Interviewer: The starting design is a 91-residue minibinder: HSPENYSPSIKEKMKQVEDIFKEYLKLSEETDDEEEFLELKYELWSKMMDVYLEYKEENKANPDEDEILDFLNMILSYNQQVLDLGKRKFQ

Its target is the chemotaxis protein CheW from Paenibacillaceae: MAADTKTIVFSIGTEEYGIEVEHVKTIERMMPMTRVPKTPPFVKGVVNLRGVVVPVIHLASRFGLPENEPTENSRIVMVSVGDLEVGFIVDSANDVIDVNADRIEEPPEVVGGIRAKYLRGIAKVGENRLLVMLNLSEVLNKSEIIQLEQMED

A model of the two together, with the target as the first chain:
């Protein structure tokens, strides 16, 4: 049965989030960024990832949450959204788990200050462990995707 | 840090994943049926992640975060190669 999905687990603050692994290209340490003027505040700039210019956003800022100071555990999760490659700055990202789609429940309208439209749902992945599953297609709207595509090389 | 400084534990696991990947890449290249290709892709991912999780369990008492990240990224890279192959074959 192909109901289980391998999921990259990342954190923002004390909350754990999930992205299906098929959308994740790599997980990088923080690296120098070049700021790009006239972009939304959640867009932190671009990075040079082995010769490829990739736009980077701060996921907490995208969700309207406070940005934590970077630590040695901070990561850039490089994902694909359609043809766009984009990096998400998160507070940590080093776990992978199986998530059963049947155990993903619809979120309330707001979960931890984050609007439900950004979320696929809430998964119970352990006795006292909940995972906030992202709806990757809704994290960025069409105009934002177009703007970010213009930033890649 | 430098790959030659990897512990024997992770080197063994990385070799296992490399062997799994080579087997499945060959099968995926030979497959003309998209549904079978997707099944191979899922099986590959599951097998590689099982080895990765086994490595993490065996080293949970004294984890090396650099090795863990490198191993995960190796698996992600292999997964991306199969995804790219699927795009070339069926798109």
């Amino acid at each position: 049965m192909a109901a289980d999905t391998k999921t990259i687990v990342f954190s923002i603050g004390t909350e754990e989030y999930g992205i299906e692994v098929e959308h994740v290209k790599t997980i990088e340490r923080m690296m120098p960024m070049t700021r790009v003027p006239k972009t939304p505040p959640f867009v932190k700039g671009v990075v040079n990832l082995r010769g490829v210019v990739v736009p980077v956003i701060h996921l907490a800022s995208r969700f309207g949450l406070p940005e934590n100071e970077p630590t040695e555990n901070s990561r850039i999760v490089m994902v694909s959204v359609g043809d766009l490659e984009v990096g998400f700055i998160v507070d940590s990202a080093n776990d992978v788990i199986d998530v059963n789609a049947d155990r993903i429940e619809e979120p309330p309208e707001v979960v931890g200050g984050i609007r439900a439209k950004y979320l696929r749902g809430i998964a119970k992945v352990g006795e006292n462990r909940l995972l906030v599953m992202l709806n990757l297609s809704e994290v960025l709207n069409k105009s934002e995707i177009i703007q970010l595509e213009q930033m890649e090389d | 840090h430098s790959p030659e400084n990897y512990s024997p534990s992770i080197k063994e696991k990385m070799k296992q994943v490399e062997d799994i990947f080579k087997e499945y890449l060959k099968l995926s290249e030979e497959t003309d049926d998209e549904e079978e290709f997707l099944e191979l892709k899922y099986e590959l991912w599951s097998k590689m992640m099982d080895v990765y999780l086994e490595y993490k369990e065996e080293n949970k008492a004294n984890p090396d975060e650099d090795e863990i990240l490198d191993f995960l990224n190796m698996i992600l890279s292999y997964n991306q190669q199969v995804l790219d192959l699927g795009k070339r074959k069926f798109q």

How does the binder sit?

Designer: Every structure and outcome here is computed, not measured. On binder helix 2, W45 lies against target K6 and V21, M49 covers V96, and K56 reaches N94 and D95. On helix 3, L69, L72, N73, L76 and Q80 line the target strands carrying K25 to I27 and V96, while D66 pairs with target R29.

Interviewer: With that as the reference, would L69A plus N73A outcompete it?

Designer: No, it is predicted to lose badly. Binder L69 rests on target I27 and R29, and binder N73 hydrogen-bonds to the I27 backbone. Alanines offer neither the bulk nor that bond, and no reliable pose emerges. This trial cannot separate the mutations.

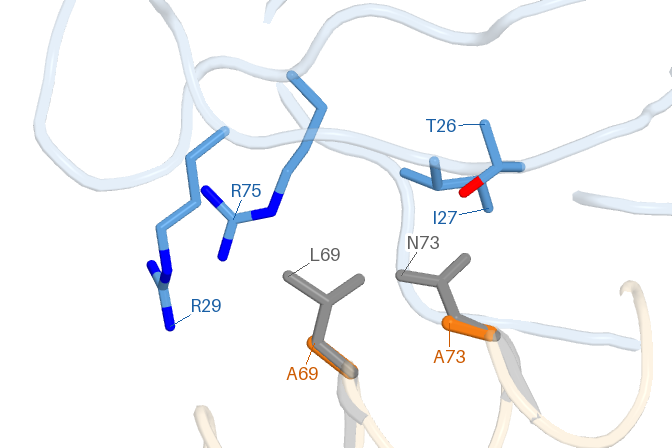
L69A and N73A overlaid on the earlier pose near target T26, I27, R29 and R75, with old side chains gray, new ones orange and target residues blue. The close-ups each come from a single predicted structure, whose polar contacts are dashed; the text goes by what most predictions agree on, which may be fewer bonds.

Interviewer: What's the likely effect of L69R alone?

Designer: Likely a large loss in binding. The pose becomes uncertain, but arginine presumably spoils the packing on target I27 and brings positive charge beside R29.

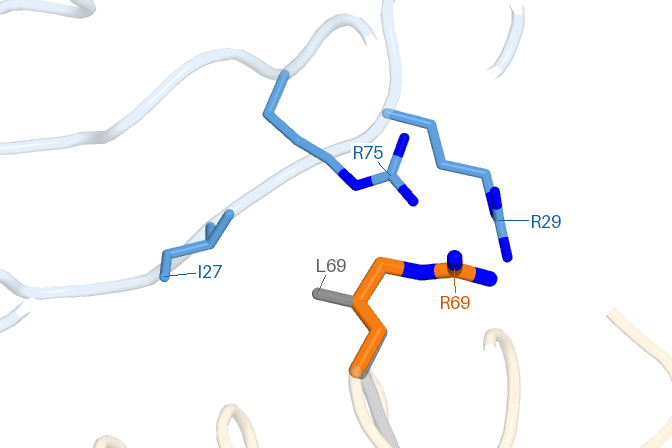
L69R overlaid on the earlier pose near target I27, R29 and R75.

Interviewer: Would the binder bind better or worse after K56Y?

Designer: Far worse, the prediction says. Lysine forms a salt bridge with target D95 and hydrogen-bonds to the N94 backbone. Neutral tyrosine cannot replace that charge pair, which may be why no dependable pose appears.

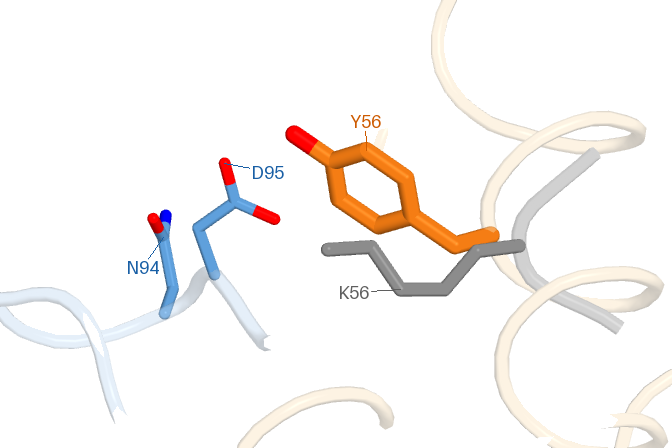
K56Y beside target N94 and D95.

Interviewer: Would K56T with L72A beat the reference?

Designer: No, it should lose heavily, and its modelled placement is uncertain. Threonine gives up the charge facing target D95, and alanine shortens the side chain covering V96. Either could be responsible.

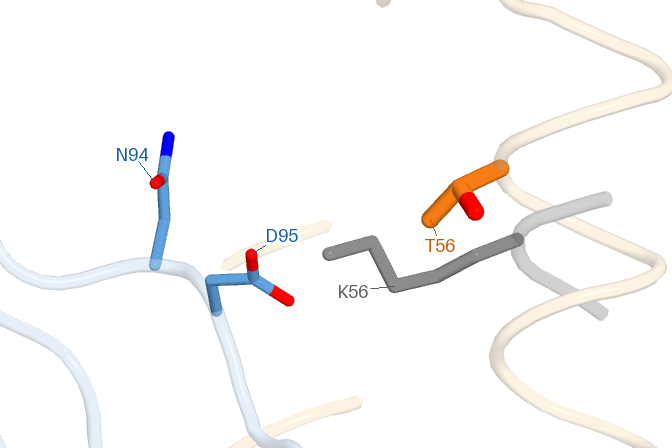
K56T beside target N94 and D95.

Interviewer: What's the likely effect of Y52I with E65D?

Designer: Likely a gain in binding. Binder Y52 only grazes target N94 and V96, and isoleucine makes no lasting contact. Binder E65 brushes N94, whereas the shorter aspartate hydrogen-bonds to it. That bond may help, but neither mutation is tested alone. Both enter the reference.

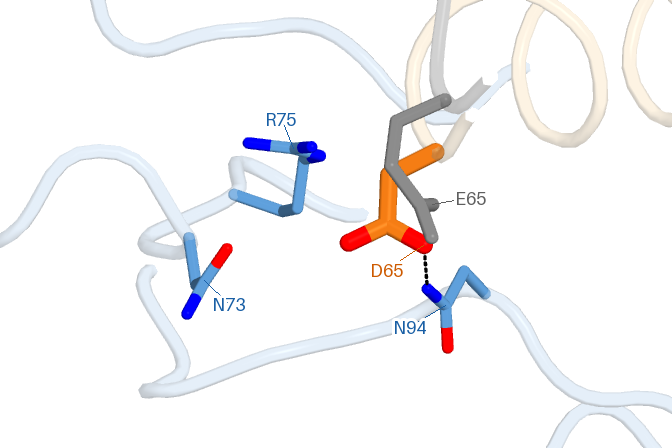
E65D near target N73, R75 and N94.

Interviewer: Better or worse after N79F?

Designer: Better, by prediction, so it is kept. This helix 3 asparagine has no steady partner, while phenylalanine lies against target helix residues V21 and E22, probably burying more surface. Binder K41 also gains a salt bridge to E22, and binder L83 settles against that glutamate.

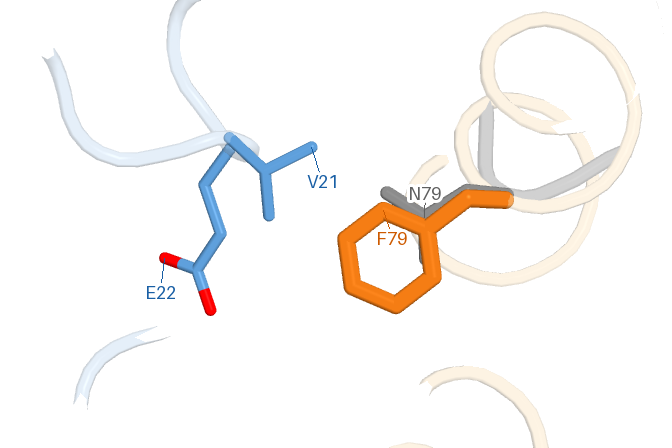
N79F beside target V21 and E22.

Interviewer: Would D65M outcompete this reference?

Designer: No, it is expected to lose. Binder D65 now only skims target N73 and N94. Methionine packs against N94, but the bridge from binder K41 to target E22 disappears, perhaps outweighing the new contact.

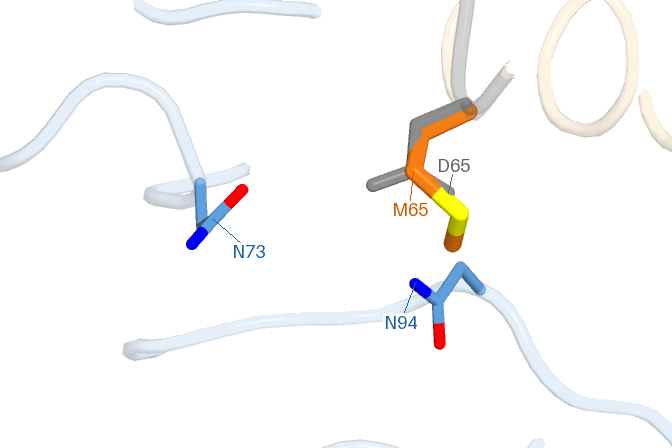
D65M near target N73 and N94.

Interviewer: What is Y42L likely to do?

Designer: Likely weaken binding greatly. On helix 2, tyrosine leans on target K6, while leucine holds no consistent contact. The ring's reach and flat face seem to suit lysine's long hydrocarbon stem.

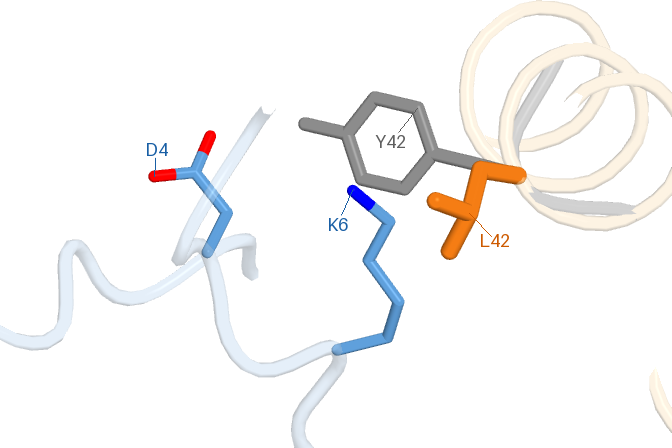
Y42L near target D4 and K6.

Interviewer: Is binding better or worse with L72V and L76Q?

Designer: Much worse, as modelled, with no trustworthy pose. Both leucines touch target I8 and I27, and L72 also meets N94 and V96. Shrinking one and making the other polar probably undermines this hydrophobic center, though their shares are unknown.

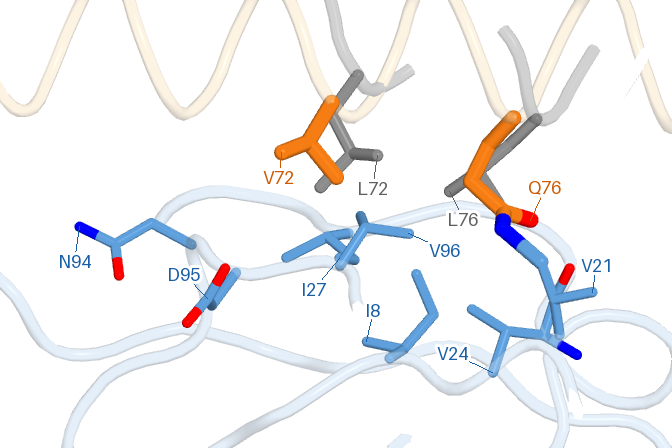
L72V and L76Q among target I8, V21, V24, I27 and N94 to V96.

Interviewer: Would L83Y win against the reference?

Designer: No, the prediction has it losing. Tyrosine rests on target E22 as leucine does, but binder K41 loses its bridge to E22. The larger ring may disturb that pairing.

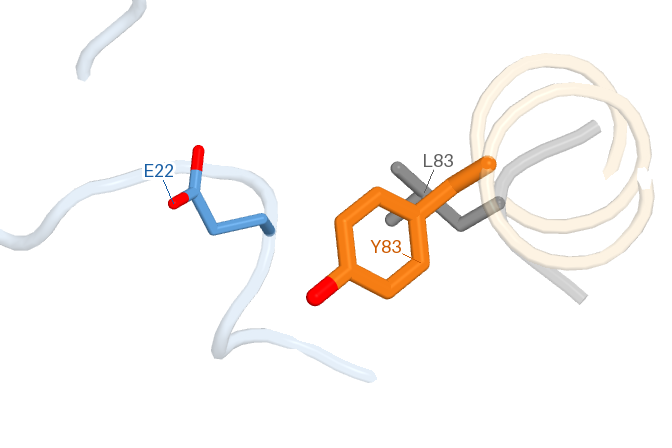
L83Y beside target E22.

Interviewer: What's the likely effect of M49Q?

Designer: Likely a large gain in binding, and it joins the reference. Methionine spans target V96, I97 and D98. Glutamine keeps the V96 contact and hydrogen-bonds to D98, so a polar tip seems to suit this stretch of strand. Elsewhere, binder S46 gains a hydrogen bond to target K6, and binder W45 and L76 reach I8 and V24, respectively.

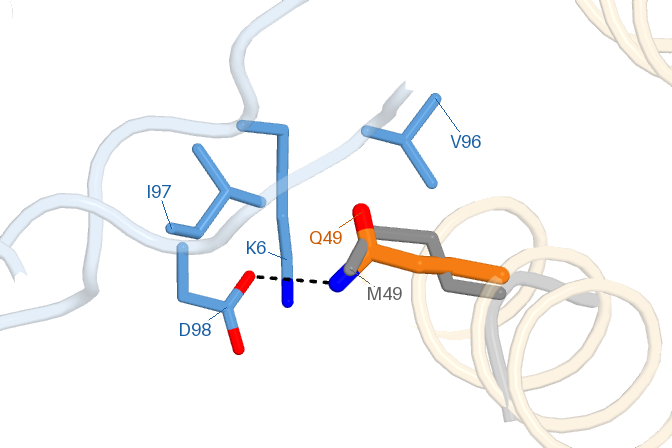
M49Q near target K6, V96, I97 and D98.

Interviewer: Would it bind better or worse after L83K?

Designer: Neither; predicted binding is similar, so leucine stays. Lysine trades packing on target E22 for hydrogen bonds to the E22 and V24 backbones. Meanwhile binder F79 loses E22, and binder Q80 loses its V24 bond and K25 contact. The changes may cancel.

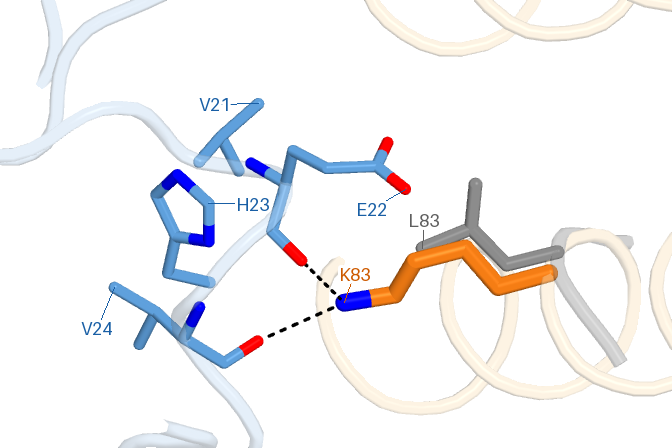
L83K near target V21, E22, H23 and V24.

Interviewer: Would N73T in the binder outcompete the reference?

Designer: Plausibly not; they look evenly matched in the prediction, and asparagine stays. Threonine replaces the hydrogen bond to the target I27 backbone with packing on I27. Binder I68 picks up target N94, while binder K87 nears the like charge of K25. The bond appears replaceable.

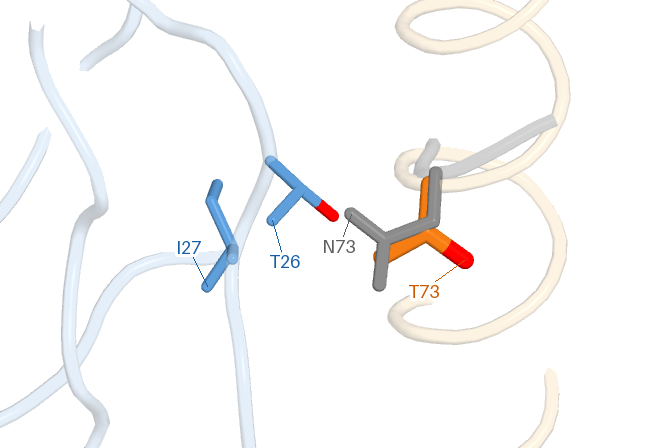
Binder N73T beside target T26 and I27.

Interviewer: What should L76D do?

Designer: Likely cause a severe loss in binding. Leucine covers target V24, T26 and I27, and with aspartate no convincing pose remains. Burying a carboxylate on that largely nonpolar surface is probably costly.

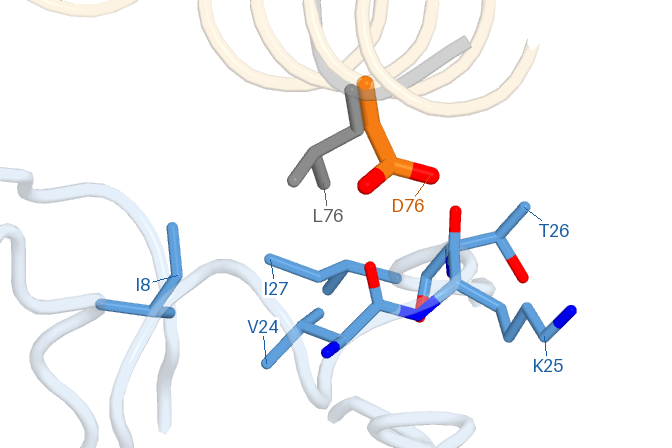
L76D overlaid on the earlier pose near target I8 and V24 to I27.

Interviewer: Better or worse after L69D?

Designer: Worse, according to the prediction. Leucine packs against target I27, R29 and R75, whereas aspartate forms salt bridges with both arginines. However, the I27 contact goes, binder D70 loses its bridge to R29, and binder W45 loses I8. The new charge pairs apparently do not repay those losses.

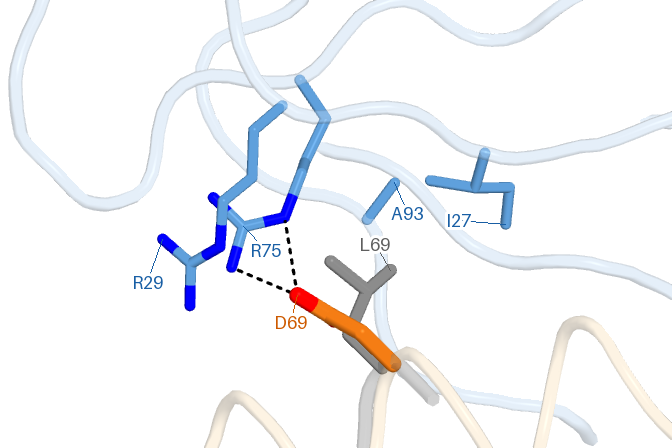
L69D near target I27, R29, R75 and A93.

Interviewer: Would F79V outcompete the reference?

Designer: No, it is predicted to fall far behind. Valine seems too short to hold the ring's contacts with target V21 and E22. Other contacts shift too: binder Q49 bonds to K6 instead of D98, W45 trades I8 for V96, L53 loses V96, and L76 gains I8.

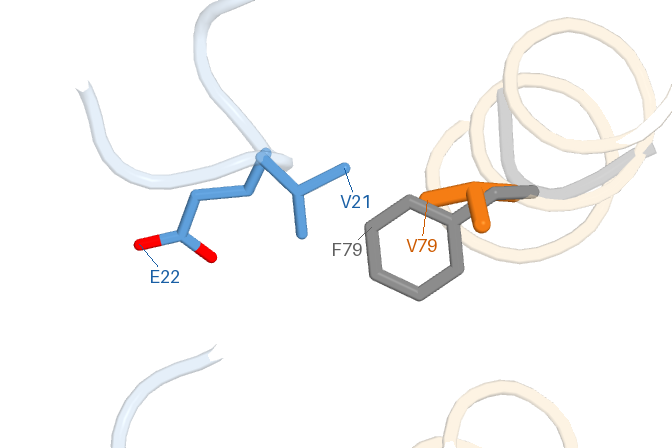
F79V near target V21 and E22.

Interviewer: Which design is best overall?

Designer: The one carrying M49Q, Y52I, E65D and N79F, which has a confidently modelled interface and is predicted to bind far better than the start: HSPENYSPSIKEKMKQVEDIFKEYLKLSEETDDEEEFLELKYELWSKMQDVILEYKEENKANPDDDEILDFLNMILSYFQQVLDLGKRKFQ

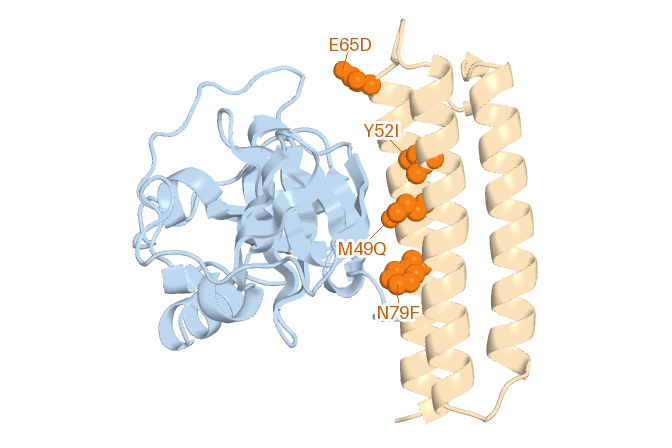
The final complex, with the target pale blue, the binder pale orange and side chains that differ from the start as orange spheres.

Interviewer: So what does this target want from a binder?

Designer: The predictions favor a hydrophobic center, with binder leucines 69, 72 and 76 around target I27, although L72 is never changed alone. They favor aromatic rings nearby: binder Y42 on target K6 and F79 on V21 and E22, with the untested W45 also in contact. For polar partners, they favor binder Q49 facing target D98 and K56 facing D95. Binder position 73 accepts asparagine or threonine, and 83 accepts leucine or lysine.

They disfavor either charge at binder position 69, aspartate at 76, smaller aliphatic side chains at 42 or 79, and giving up lysine at 56. They also disfavor methionine at 65 and tyrosine at 83, both of which come with loss of the bridge from binder K41 to target E22.